Designing a minibinder against acyl carrier protein

The target is acyl carrier protein from Photorhabdus luminescens.

Target sequence: MNQLEIVARESLVASLTISITAQAISLQENMSDAYGLTSLNKVLFITSLCNKMKIDLSRFTEDDLENMRTLGNVIDILSAHAAT

Starting binder: NLKKEILKLLKKLLKMHLDFLSPADVEKLLKILEEIIENPEMSVEEAFKMVKDFIREASDDNEEYVPKVESILRWIIVAVRYFMKEEEKEEKKQ

All structures and binding outcomes here are predictions from modeling, not measurements.

What happens when the starting binder, the first template, has leucine 2 changed to phenylalanine and tyrosine 82 to tryptophan?

Result: The pair is predicted to be harmless, and the template stays. Position 2 has no lasting target contact. On binder helix 4, the larger Trp82 keeps tyrosine's contacts, adds target Ser39 and Glu62, and hydrogen bonds to Glu66 instead of Lys42. Lost contacts from binder Arg74, Glu86 and Glu87 may offset this.

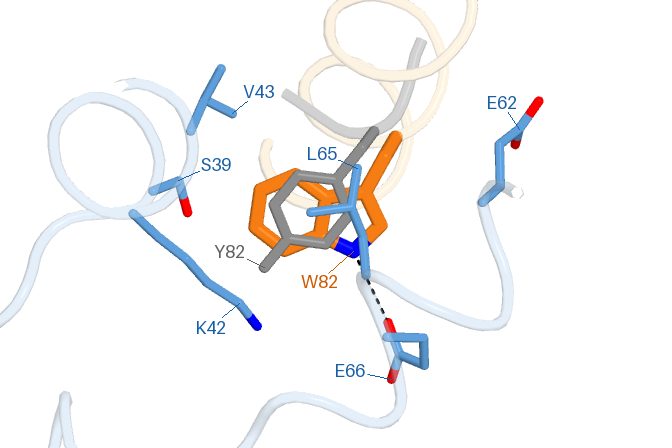
Tyrosine 82 (gray) to tryptophan (orange), with target Lys42, Val43, Leu65 and Glu66 in blue. The close-ups each come from a single predicted structure, whose polar contacts are dashed; some don't hold up in repeat predictions, and the text doesn't count them.

What about methionine 16 to phenylalanine, alanine 79 to methionine, glutamate 86 to tryptophan and glutamate 87 to isoleucine?

Result: Computed binding goes down. Met79 still meets target Val43 and Trp86 adds Leu40, but Ile87 cannot hydrogen bond to Ser39. On helix 1, Phe16 loses target Thr47 and neighboring contacts loosen, suggesting that a rigid ring fits poorly there.

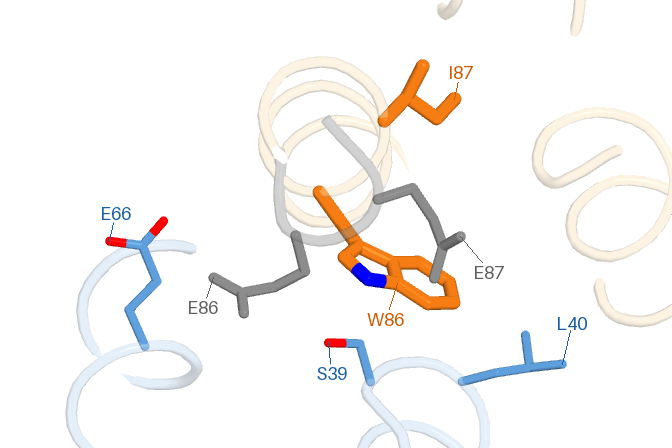
Glutamate 86 to tryptophan and glutamate 87 to isoleucine, with target Ser39, Leu40 and Glu66.

How does helix 1 take isoleucine 6 to valine and histidine 17 to glutamate?

Result: This is a predicted gain, and the mutant becomes the template. Glu17 keeps histidine's hydrogen bond to target Asn51 and also rests against Thr47, while binder Met16 reaches Ser48. A flexible hydrogen-bond acceptor plausibly suits this polar patch, though Val6, outside the interface, may contribute.

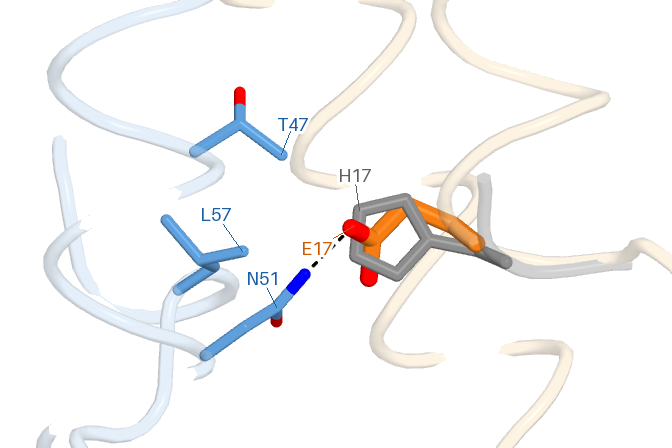
Histidine 17 to glutamate, with target Thr47, Asn51 and Leu57.

What follows from methionine 16 to glutamate and arginine 74 to serine?

Result: The mutant is predicted to bind more weakly. Methionine lay against target Thr47 and Ser48, which glutamate only grazes, perhaps because its charge prefers water. Ser74 sits closer against target Ser58 than arginine did, evidently without compensating.

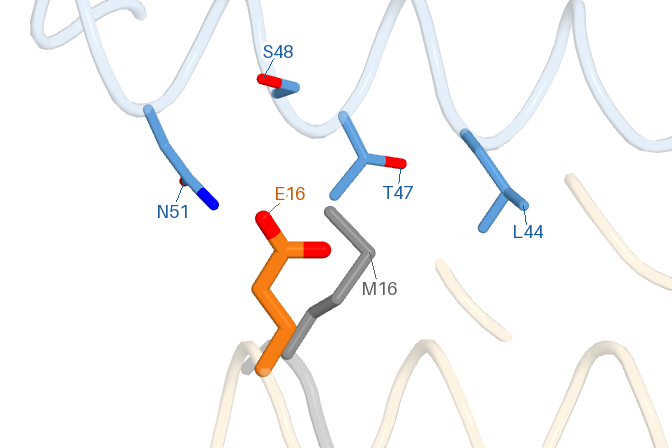
Methionine 16 to glutamate, with target Thr47, Ser48 and Asn51.

What do leucine 10 to valine, leucine 14 to isoleucine, glutamate 17 to tyrosine and lysine 85 to arginine do?

Result: They bring a predicted loss. Positions 10 and 14 make no lasting target contact. Tyr17 trades the hydrogen bond to target Asn51 for one to the Ser48 backbone, and binder Met16 loses its contacts, possibly crowded out by the ring. Arg85 extends its salt bridging from target Glu62 to Asp63 and Glu66, so added charge pairs do not guarantee improvement.

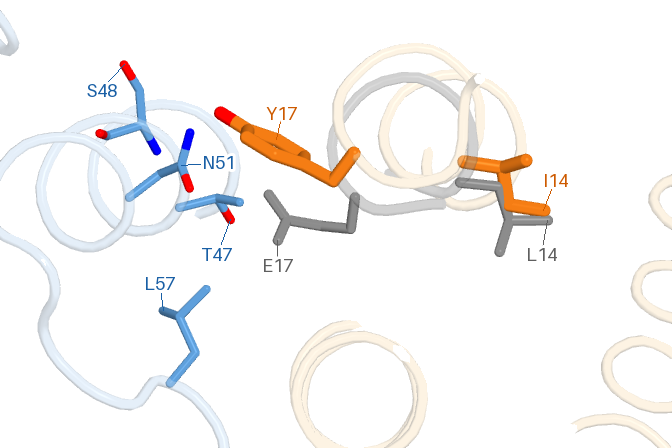
Glutamate 17 to tyrosine and leucine 14 to isoleucine, with target Thr47, Ser48 and Asn51.

How does helix 4 respond to alanine 79 to isoleucine and phenylalanine 83 to glutamine?

Result: The combination is predicted to be harmful. Gln83 still touches target Leu40 and now hydrogen bonds to Ser39. Ile79 meets target Val43 as alanine did, but binder Leu13 loses Val43, so the extra bulk may push the helix 1 contact away.

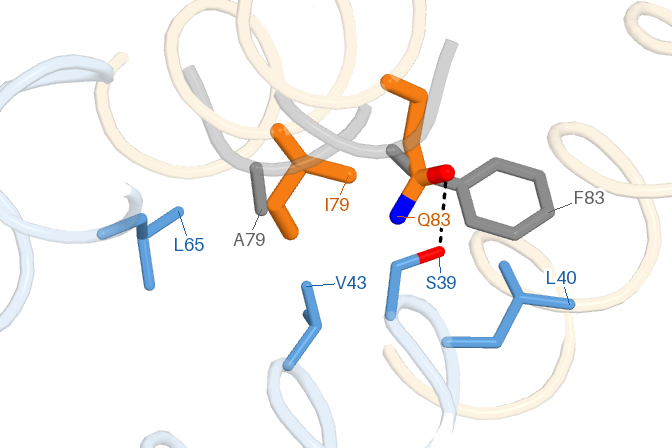
Phenylalanine 83 to glutamine and alanine 79 to isoleucine, with target Ser39, Leu40 and Val43.

What comes of tyrosine 82 to arginine and glutamate 87 to glutamine?

Result: Computed binding drops sharply, and the binder cannot be placed reliably, so its new contacts are unknown. Tyrosine covered target Val43 and Leu65 beside Lys42, where a positive charge is probably unwelcome. Glu87 had hydrogen bonded to target Ser39.

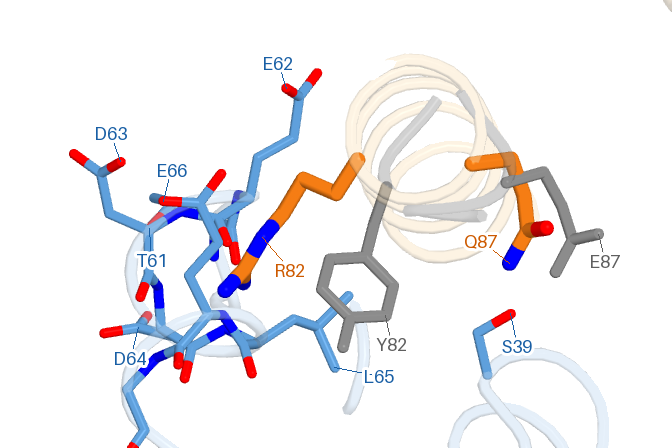
Tyrosine 82 to arginine and glutamate 87 to glutamine, laid onto the template's pose, with target Ser39, Leu65 and Glu66.

What is the effect of glutamate 5 to glutamine, leucine 13 to serine, phenylalanine 83 to valine and glutamate 87 to arginine?

Result: A large loss is predicted. Small, polar Ser13 gives up target Val43 and Thr47, and binder Leu9, Lys12 and Met16 also shed contacts, as if helix 1 had lost an anchor. Arg87 drops the hydrogen bond to target Ser39. Val83 adds Val43, while position 5 still only brushes Leu40.

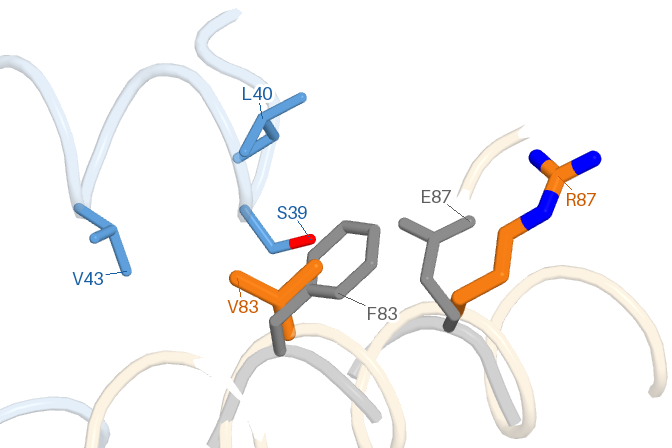
Phenylalanine 83 to valine and glutamate 87 to arginine, with target Ser39, Leu40 and Val43.

And serine 71 to tyrosine with tyrosine 82 to arginine?

Result: These are predicted to be severely damaging, again leaving no trustworthy complex. Ser71 only skimmed target Asp56 and Ser58. Arg82 is common to both mutants that cannot be placed, making it the likelier cause.

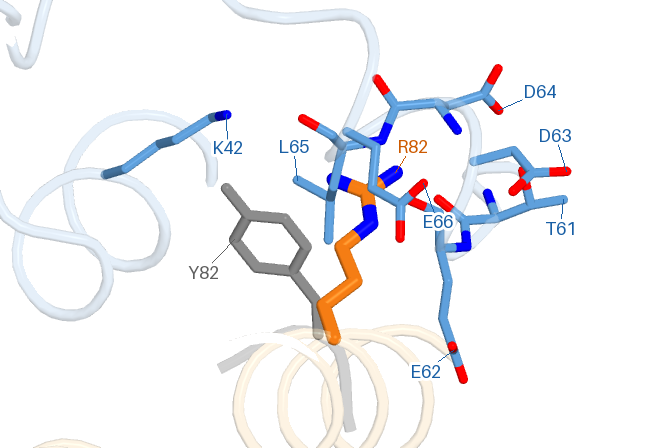
Tyrosine 82 to arginine, laid onto the template's pose, with target Lys42, Leu65 and Glu66.

How do leucine 13 to arginine and lysine 85 to arginine fare?

Result: The mutant is predicted to bind far more weakly. Arg85 pairs with target Asp63 and Glu66 instead of Glu62. Arg13 leaves target Val43 and hardly reaches Thr47, and the same helix 1 contacts vanish as with serine. Position 13 appears to need a nonpolar side chain.

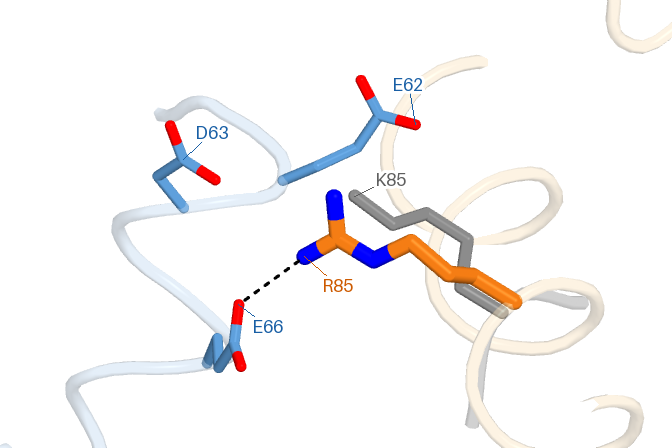
Lysine 85 to arginine, with target Glu62, Asp63 and Glu66.

What happens with valine 78 to threonine and phenylalanine 83 to histidine?

Result: Both together are predicted to be tolerated, and the template is unchanged. Threonine, shaped like valine, keeps target Thr61 and Glu62. His83 retains Leu40 and hydrogen bonds to Ser39, much as glutamine did, which hints that Ile79 was that earlier mutant's problem.

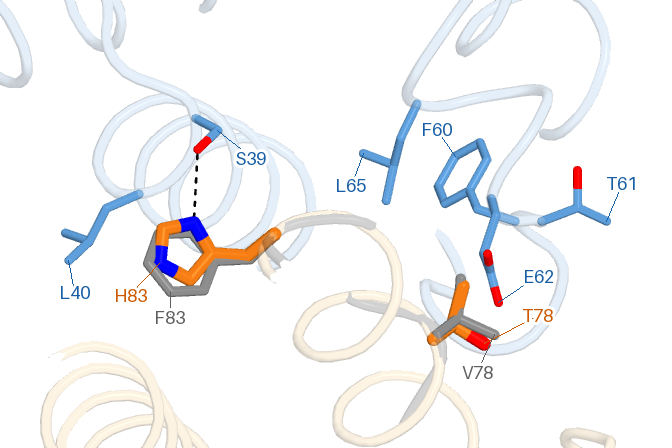
Valine 78 to threonine and phenylalanine 83 to histidine, with target Ser39, Leu40, Thr61 and Glu62.

What about leucine 13 to isoleucine, isoleucine 72 to valine, tyrosine 82 to tryptophan and phenylalanine 83 to leucine?

Result: Computed binding goes up, and all four mutations enter the template. Ile13 keeps target Thr47 but releases Val43, which Leu83 picks up alongside Ser39 and Leu40. Trp82 adds Ser39 and again hydrogen bonds to Glu66 rather than Lys42. Position 72 is off the interface. Since Trp82 brought no predicted gain earlier, the benefit may depend on its companions.

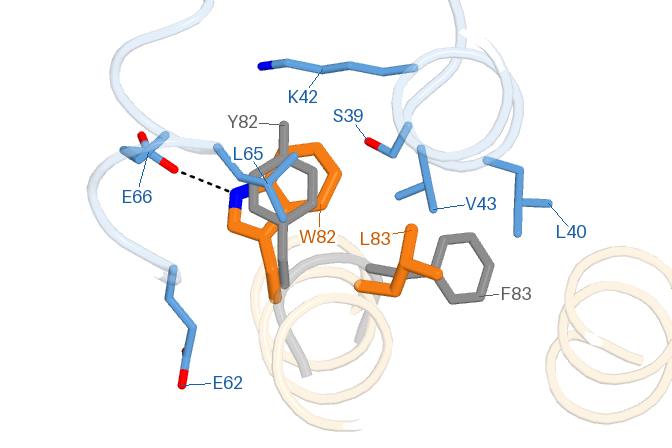
Tyrosine 82 to tryptophan and phenylalanine 83 to leucine, with target Ser39, Leu40, Val43 and Glu66.

What do the binder's valine 44 to glutamine and lysine 85 to arginine change?

Result: They are predicted to be advantageous and are carried forward. Arg85 keeps lysine's salt bridge to target Glu62 and also lies against that residue, as Trp82 now does. Arginine's broad charged group plausibly suits this acidic patch, so its earlier predicted losses may reflect accompanying mutations. Gln44, on helix 3, has no lasting target contact but could help indirectly.

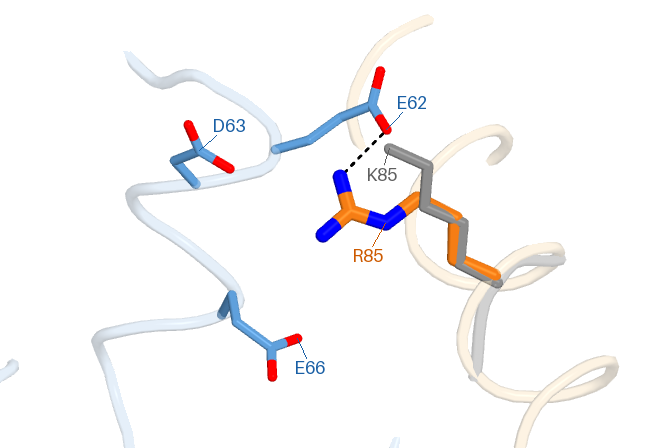
Lysine 85 to arginine, with target Glu62, Asp63 and Glu66.

What follows from glutamate 5 to arginine and glutamate 86 to glycine?

Result: The mutant is predicted to bind more weakly. Position 5 touches target Leu40 either way. Gly86 removes a like charge near target Glu66, but forfeits contact and a hydrogen bond with Ser39. Binder Lys89 also loses its Glu66 salt bridge, perhaps because glycine loosens the helix.

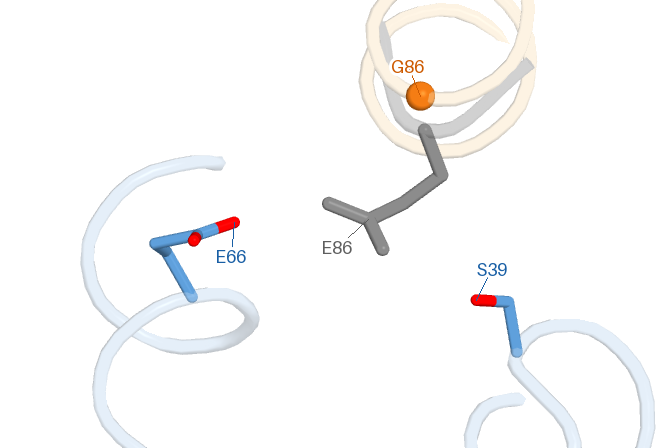
Glutamate 86 to glycine, with target Ser39 and Glu66.

How do leucine 9 to alanine, methionine 16 to isoleucine, glutamate 86 to methionine and lysine 89 to leucine fare?

Result: They give a large predicted loss. Short Ala9 keeps target Leu44 but not Leu40 or Val43, and Ile16 loses Ser48. Met86 touches Ser39 without hydrogen bonding, and Leu89 cannot pair with Glu66. Each removes something, so no single cause stands out.

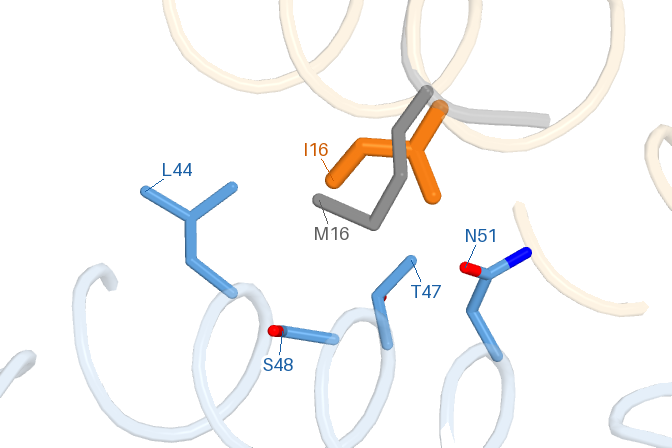
Methionine 16 to isoleucine, with target Thr47, Ser48 and Asn51.

What comes of leucine 9 to valine, lysine 12 to methionine, valine 78 to lysine and tryptophan 82 to phenylalanine?

Result: Computed binding goes down. Val9 and Met12 keep their predecessors' contacts. Lys78 leaves target Thr61 and hydrogen bonds to the backbone of Ser58 and Phe60. Phe82, lacking a hydrogen-bond donor, loses Glu66 as well as Glu62, and binder Arg85 loses its salt bridge, probably weakening the hold on the acidic patch.

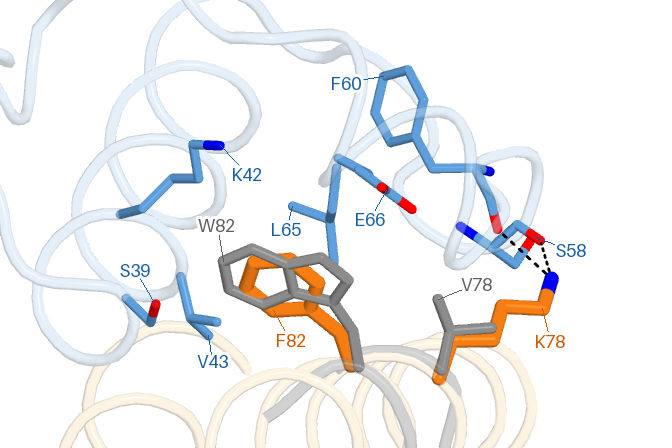
Tryptophan 82 to phenylalanine and valine 78 to lysine, with target Val43, Ser58, Phe60 and Glu66.

The best design is the template that took on Gln44 and Arg85, and it also carries Val6, Ile13, Glu17, Val72, Trp82 and Leu83. It is predicted to bind far more tightly than the starting binder.

Final sequence: NLKKEVLKLLKKILKMELDFLSPADVEKLLKILEEIIENPEMSQEEAFKMVKDFIREASDDNEEYVPKVESVLRWIIVAVRWLMREEEKEEKKQ

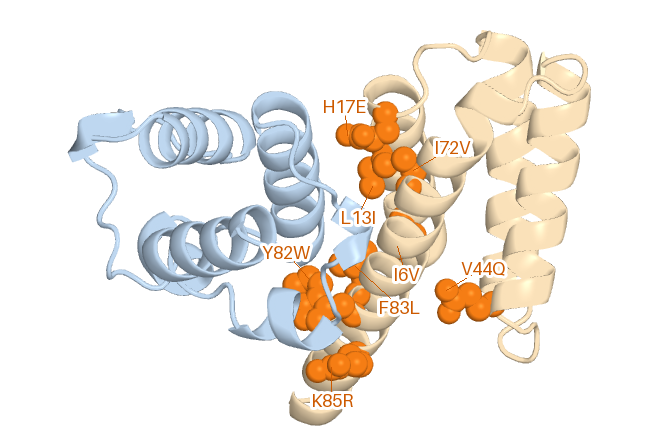
The final complex, target pale blue and binder pale orange, with side chains that differ from the start as orange spheres.

For this target, the predictions favor a nonpolar center supplied by helices 1 and 4, though every inference rests on combined mutations. Binder Leu9, Ile13, Ala79 and Leu83 cover target Leu40, Val43, Leu44 and Thr47. Binder Trp75, never varied, lies against target Ile46, Leu57, Phe60 and Leu65 and hydrogen bonds to Thr47. Position 82 suits an aromatic ring that can hydrogen bond.

Around that center, the predictions favor flexible Met16 and Glu17 by target Thr47, Ser48 and Asn51, Glu86 by Ser39, and positive charges at 85 and 89 facing Glu62 and Glu66. They argue most strongly against arginine at 82 and serine or arginine at 13, and more tentatively against alanine at 9, bulk at 79, and replacing Met16 or Glu86.